Tuning a nanobody against a Bacteroidia DUF4252 protein

The target is a DUF4252 domain-containing protein from Bacteroidia, and the sequence used here may be just one domain of it.

Target sequence: MKKTLSILSLIFLFTTVVEAQTIDKFFKKYSNDDNFEYISVGKGMMKFASIFTDYSVLTDGTLETVSSLKVLKLKKESATETLSDKFTKEIEKLIEKGDFETSLEKRDKNSRTYIYKRVDKRANADVIVYSKDITGVSVVWLKGKTSQEEAERFQEEKATKGKEE

Starting nanobody: QVQLQESGGGLVQAGGSLRLSCTASGRTISTYPMGWFRQAPGKDREFVAAIRPNGSPADNAGSVKGRFTISRDNAKNTVYLQMNSLKPEDTAVYYCAALRPSSNDKFLMKFYWGQGTQVTVSS

The two are predicted to dock like this:
């Protein structure tokens, strides 16, 4: 028992020393992985898509404009427990260390959706939509602009949280 | 699968007019939002104009407002771009694009592109 626990502890230690990655590095890591579907849509195409999709609604009112969208979706046929858990843990660490606030949490019987947002003083925003349902696990990253009012609110909330902690 | 082919490009003098066509094959585009893009040498591809499935124009880039008109003829499976009062700055390869409607995933988008047609506006 004691030696078996030591081996498991060592394996766990190696997996926990992997440092959290930026959003860019997270998407780059998985964009070339055949277990994932990857979609990347740049600024010009987002202008076209935004005419026909209201990304303000899809980002819980956060983004007034969207300059890029990236999607990673773990294919259902590739979704082992190990890979799904690793993917989810990496996005959770990215959220935890990245100054994100939870904008929305929606849970149904067979699905979960979380919307996280991060806004700087210049009203640049990152929105991450995490979804898990019967079809698999996905992460969507939208970059764009929010309102100046939301940027000020976000900065005030961040300063208040810093004092309380 | 949708294949898009642009035509109608060419050389035109400043102040002139040109009409581009984009004809789809392989599938009817009557339910697709359609758009025009352009790319000048050394620049990113930029949005020009979009049209709804029902034929109403959706939006135009500010640089072409009042000069370019998008239209469609669903019976001919074709989208048009009427370009008036052309300027040297309009010189670019013009691309037709179709946005595939999605009913299942709000973030998944599929775009179909044409091969492009060259428009050159001389001063």
């Amino acid at each position: 028992m004691k030696k078996t626990l030591s081996i498991l502890s060592l394996i766990f230690l190696f997996t926990t020393v992997v440092e959290a990655q930026t959003i860019d590095k997270f998407f780059k890591k998985y964009s070339n992985d055949d277990n994932f579907e990857y979609i990347s849509v740049g600024k010009g195409m987002m202008k076209f898509a935004s005419i026909f999709t209201d990304y303000s609604v899809l980002t819980d009112g956060t983004l007034e404009t969207v300059s890029s969208l990236k999607v990673l979706k773990l294919k259902k046929e590739s979704a082992t427990e190990t890979l799904s858990d690793k993917f989810t843990k990496e996005i959770e660490k990215l959220i935890e260390k990245g100054d994100f606030e939870t904008s929305l949490e929606k849970r149904d019987k067979n699905s979960r959706t979380y919307i996280y947002k991060r806004v700087d003083k210049r009203a640049n925003a990152d929105v991450i939509v995490y979804s898990k349902d019967i079809t698999g696990v996905s992460v969507v990253w939208l970059k764009g602009k929010t309102s100046q009012e939301e940027a000020e609110r976000f900065q005030e909330e961040k300063a208040t949280k810093g004092k309380e902690e | 699968q949708v294949q898009l082919q642009e035509s109608g490009g060419g050389l035109v003098q400043a102040g002139g007019s040109l009409r581009l066509s984009c004809t789809a094959s392989g599938r009817t585009i009557s339910t697709y939002p359609m758009g025009w893009f352009r790319q000048a040498p050394g620049k990113d591809r930029e949005f020009v104009a979009a049209i709804r499935p029902n034929g109403s124009p959706a939006d135009n880039a500010g640089s072409v407002k009042g000069r370019f008109t998008i239209s469609r003829d669903n019976a001919k499976n074709t989208v048009y771009l009427q370009m008036n009062s052309l300027k040297p700055e309009d010189t670019a390869v013009y691309y037709c694009a179709a946005l595939r409607p999605s009913s299942n995933d709000k973030f998944l988008m599929k775009f179909y592109w044409g091969q492009g047609t060259q428009v050159t506006v001389s001063s």

The site is largely hydrophobic. The target's helices supply M45, F48, A49, I51, F52, Y55 and L58, while its strands supply I39, V41, L69, V71, V129, V140 and L142, along with the charged E37 and K73. The starting nanobody meets the helices with framework and all three CDRs, and reaches the strands with CDR3.

Every structure and outcome here is computed, and none has been measured. Numbering runs sequentially along each chain, with no antibody scheme applied. Each trial makes its swaps in the incumbent, the best nanobody so far, and is judged against it.

Trial 1 makes D59N + F111W, and predicted binding is weaker. In CDR2, the asparagine only grazes target I51, on which the aspartate rested, and the neighboring A58 loses target F52. In CDR3, the tryptophan keeps target M45 and F48 but trades V41 for A49. The larger ring may sit less comfortably, though either swap could be responsible.

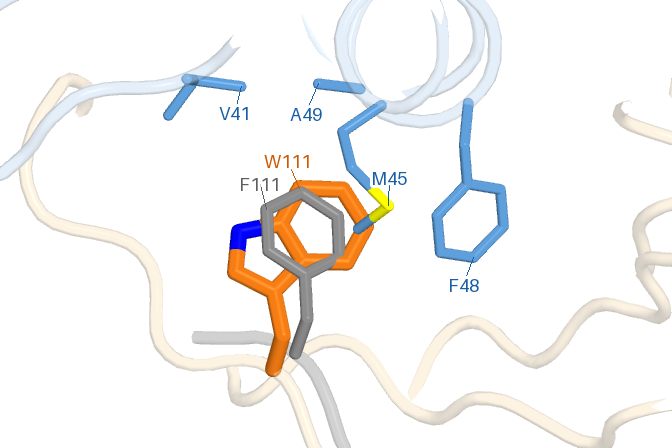
F111W is shown with target V41, M45, F48 and A49, with the old side chain gray, the new one orange and target residues blue. The close-ups each come from a single predicted structure, whose polar contacts are dashed; the text counts only contacts that most of the models share.

Trial 2, R52F + F107W, is predicted to stabilize the complex. The CDR2 arginine hardly reached target F52, whereas the phenylalanine lies against both I51 and F52, a natural match for an aromatic ring. In CDR3, the tryptophan keeps target L58, V129, V140 and L142 and adds Y55, L69 and V71. Binder A58, D59 and L99 each give up some packing. The credit cannot be divided, and both swaps enter the incumbent.

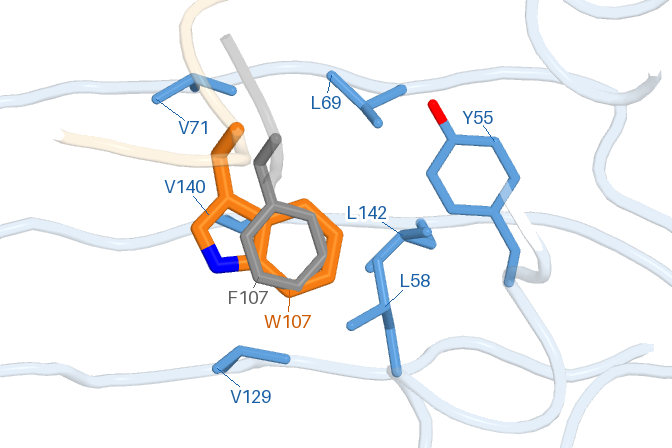
F107W is shown with target Y55, L58, L69, V71, V129, V140 and L142.

Trial 3 introduces L99P + D105S, which the calculation strongly disfavors. Both lie in CDR3, where L99 packs against target F48 and D105 forms a salt bridge with target K73. The variant cannot be placed reliably, so its contacts are unknown. Proline restricts the backbone and serine removes the charge, and either might unsettle the loop.

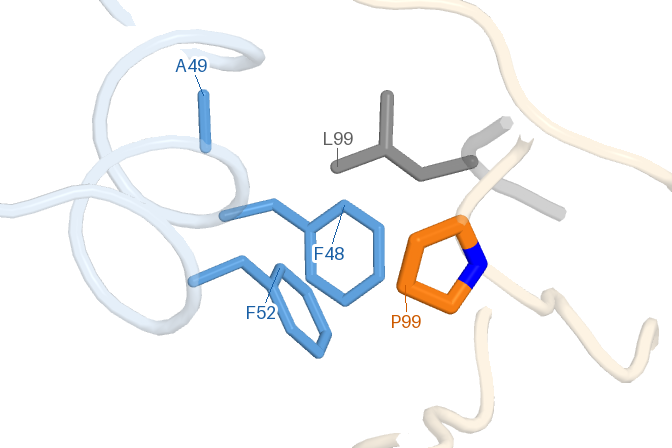
L99P is shown with target F48, A49 and F52.

Trial 4 is G35M alone, and predicted binding is much weaker. This glycine at the end of CDR1 just brushes target F48, and with methionine no dependable binding mode emerges. I infer that the absence of a side chain leaves room that the target's ring needs.

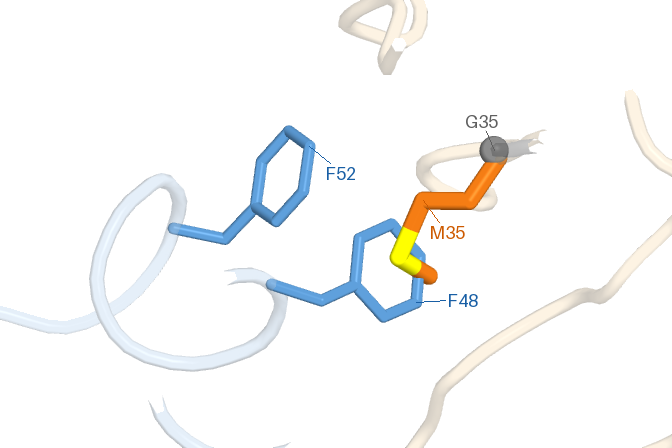
G35M is shown with target F48 and F52, with the variant laid onto the earlier design's pose.

In trial 5, P33G + I51N is predicted to destabilize the complex. The CDR1 proline packs on target F52, while glycine only skims F48 and F52. Binder position 51, in CDR2, is marginal to the interface with either side chain, and binder A97 picks up target F48. Losing the proline's surface and rigidity could explain the result, as could putting a polar residue where isoleucine usually supports the nanobody fold.

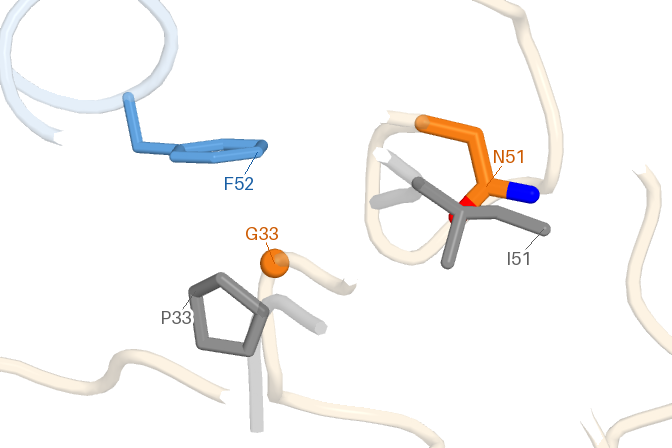
P33G + I51N is shown with target F52.

Trial 6 pairs A50M + L108V and is heavily disfavored by the calculation. A50, in CDR2, sits against target F48 and F52, while L108, in CDR3, touches target I39, V71 and K73. The variant has no trustworthy pose. Methionine may crowd the aromatic rings where alanine fits, but the valine's share of the loss is unknown.

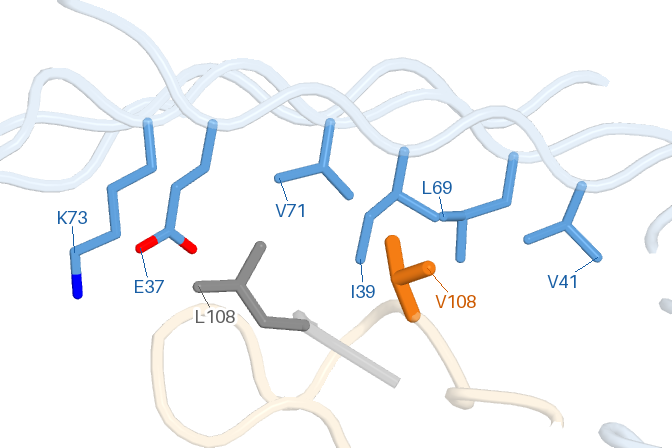
L108V is shown with target E37, I39, V41, L69, V71 and K73, with the variant laid onto the earlier design's pose.

With P33I + M109L in trial 7, predicted binding falls sharply. The swaps replace the proline on target F52 and the CDR3 methionine that reaches target V41, A49 and L69. Again the model cannot settle on a complex. Both replacements are hydrophobic but branched, so shape is a likelier problem than polarity.

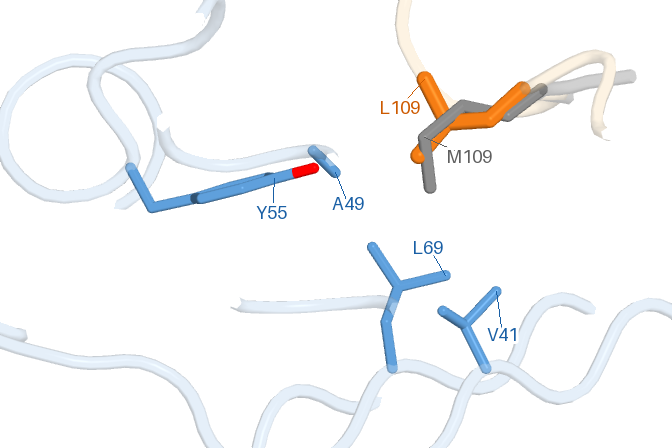
M109L is shown with target V41, A49, Y55 and L69.

Trial 8, P33L + L108I, is predicted to destabilize the complex severely. The leucine spreads from target F52 onto F48 and I51, and binder A97, P101 and F111 gain contacts. However, binder A50 and F52 both lose target F52, and the isoleucine keeps target I39 without V71 or K73. A bulkier residue at 33 may push its neighbors aside, although this pair does not isolate that effect.

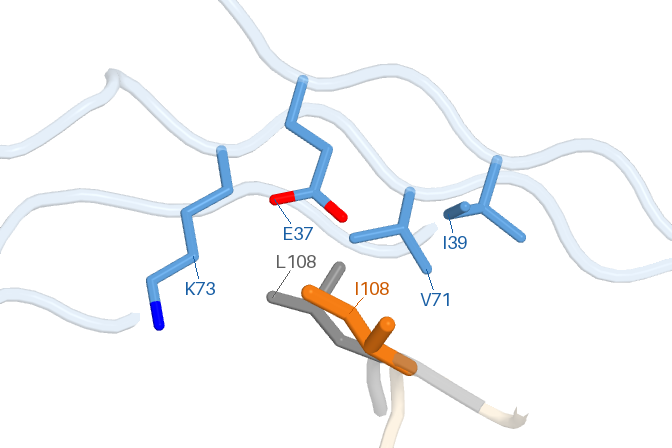
L108I is shown with target E37, I39, V71 and K73.

Trial 9 makes A97L + L108Y and leaves predicted binding about the same. At the base of CDR3, leucine packs on target M45 and F48, where alanine only grazed F48. The tyrosine keeps target I39 and lets go of V71 and K73. Binder M109 gains target M46, and binder W107 loses V71. Gains and losses may cancel, or the contacts of position 108 beyond I39 may matter little. The incumbent stays.

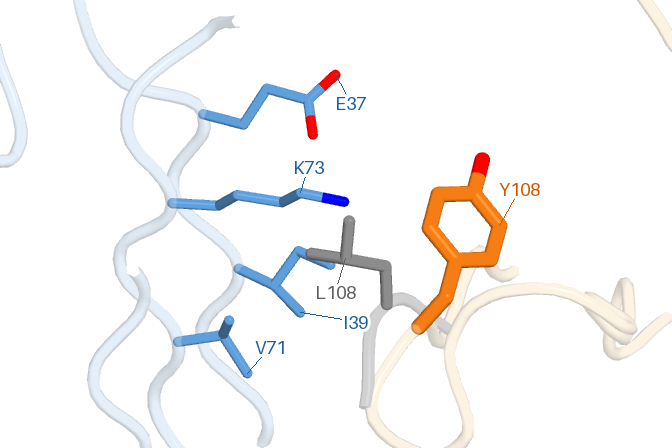
L108Y is shown with target E37, I39, V71 and K73.

Trial 10, P101I, is favored by the calculation. This CDR3 proline has no persistent contact with the target, and the isoleucine only brushes target T53, while binder W107 and L108 both lose target V71. The contacts do not explain the gain. Freeing the backbone from proline may let the loop settle better. The swap joins the incumbent.

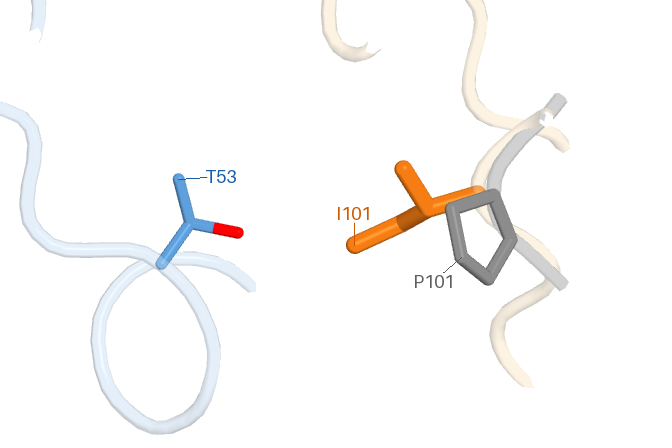
P101I is shown with target T53.

In trial 11, K106P makes no real difference to predicted binding. Lysine and proline both rest on target L58, which suggests that this CDR3 position offers the leucine some nonpolar surface and has little need of its charge. The incumbent keeps the lysine.

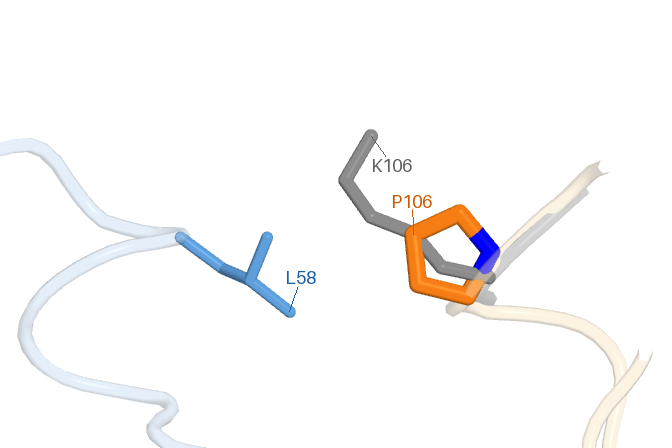
K106P is shown with target L58.

Trial 12 combines G35A + F111W, and predicted binding is far weaker. Alanine now packs on target F48, while the tryptophan leaves F48, keeps V41 and M45, and reaches I39. Binder P33 gains target F48 and binder W107 regains V71. Even a methyl group at 35 may crowd F48, consistent with the methionine result, but F111W also appeared in a disfavored pair earlier and could contribute.

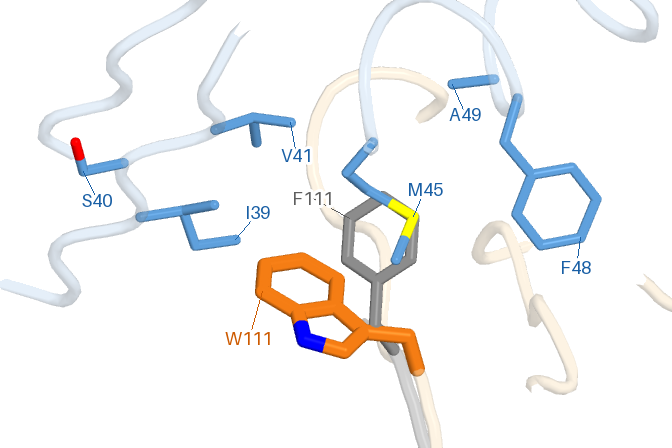
F111W is shown with target I39, S40, V41, M45, F48 and A49.

Trial 13, F52S, is neutral in the calculation. The binder's phenylalanine covers target I51 and F52, whereas serine makes only a glancing contact with target F52. That packing therefore seems dispensable here. If position 52 helped in trial 2, removing arginine may have mattered more than adding a ring. The incumbent retains phenylalanine.

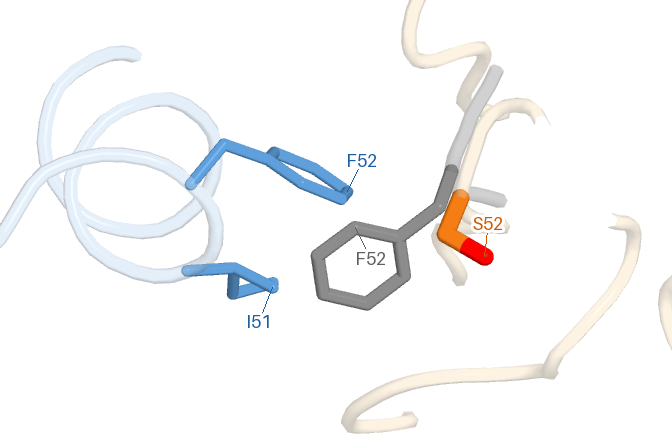
The binder's F52S is shown with target I51 and F52.

Trial 14 makes F52L at the same position, and predicted binding is weaker. Leucine keeps target F52 and loses I51. Since serine gives up more without penalty, lost contact cannot be the explanation, and neither size nor hydrophobicity puts these variants in order.

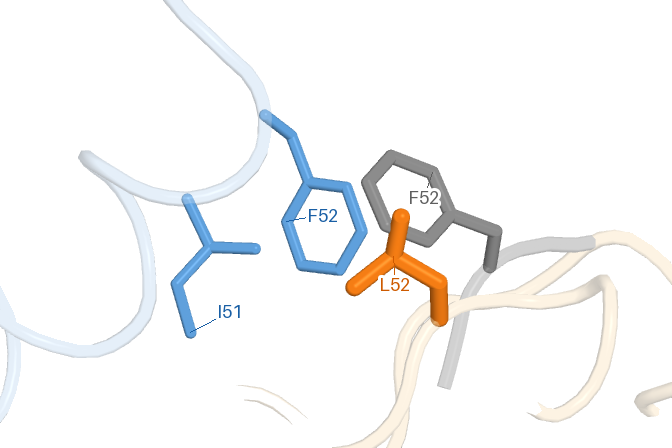
The binder's F52L is shown with target I51 and F52.

In trial 15, D105P is predicted to destabilize the complex greatly. The salt bridge to target K73 disappears, the proline barely reaches target L58, and the pose shifts. Binder K106 loses L58 and binder W107 loses Y55 and L58, though binder I101 gains target F52. The damage extends well beyond the charge pair, suggesting that the aspartate helps maintain a loop shape that proline cannot.

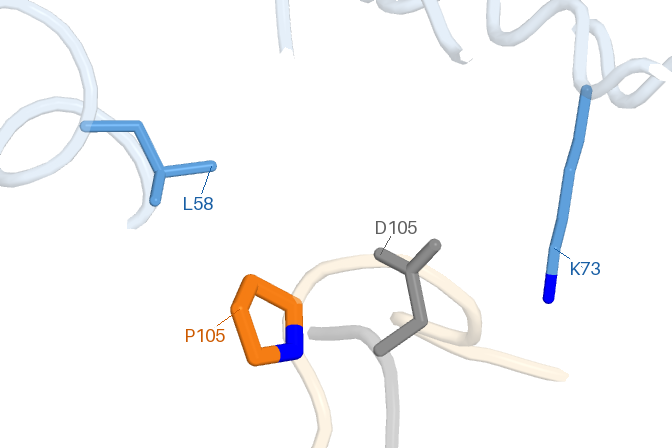
D105P is shown with target L58 and K73.

Trial 16 makes K106P + W107F, and predicted binding is stronger. Proline takes over the lysine's contact with target L58. The restored phenylalanine holds target Y55, L58, V129, V140 and L142, giving up only L69. Binder D105 loses its salt bridge to target K73, so that bridge appears not to be essential. Because K106P alone was neutral in this same incumbent, the gain points to W107F, by itself or in concert with the proline. The smaller ring may fit the reshaped loop better. Both swaps are kept.

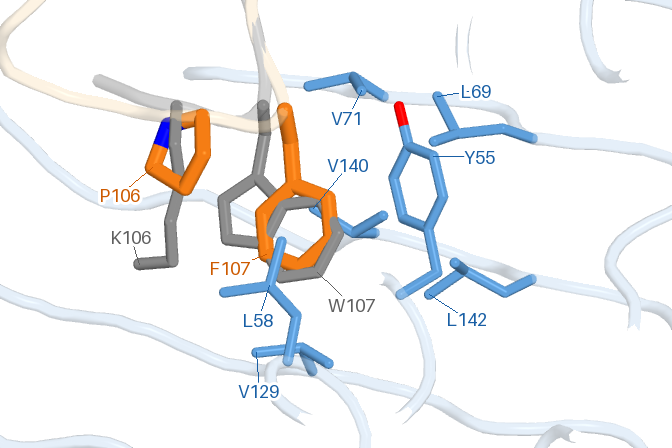
K106P + W107F is shown with target Y55, L58, L69, V71, V129, V140 and L142.

That variant is the best overall. It differs from the start by R52F + P101I + K106P, its interface is modelled with confidence, and its predicted binding is far stronger than the starting nanobody's.

Final nanobody: QVQLQESGGGLVQAGGSLRLSCTASGRTISTYPMGWFRQAPGKDREFVAAIFPNGSPADNAGSVKGRFTISRDNAKNTVYLQMNSLKPEDTAVYYCAALRISSNDPFLMKFYWGQGTQVTVSS

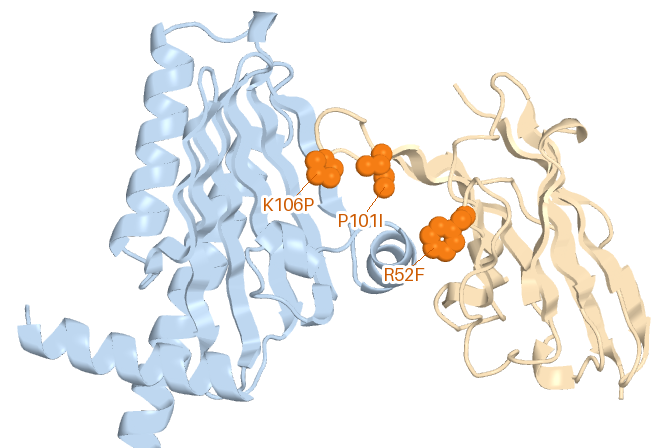
The whole final complex is shown with the target pale blue, the binder pale orange and the side chains that differ from the start as orange spheres.

For this target, the predictions favor a close-fitting hydrophobic surface. Target M45, F48, I51 and F52 are enclosed by the binder's framework aromatics F37, F47 and W113, together with P33, A50, L99 and F111. In CDR3, binder F107 spans target Y55, L58, V129, V140 and L142, with phenylalanine preferred to tryptophan when proline precedes it. Binder L108 covers target I39, and M109 covers target V41 and A49. The calculation favors isoleucine over proline at binder position 101, and accepts either phenylalanine or serine at 52.

The clearest things to avoid, on these predictions, are bulk at binder G35, proline at 105 and leucine at 52. Replacements of binder P33, A50, L99, M109 and F111 were disfavored too, but always in pairs, so keeping those residues is a more tentative recommendation. Extra contacts alone are a poor guide here, and the predictions favor leaving room for target F48 and F52 while keeping CDR3 seated against the strands.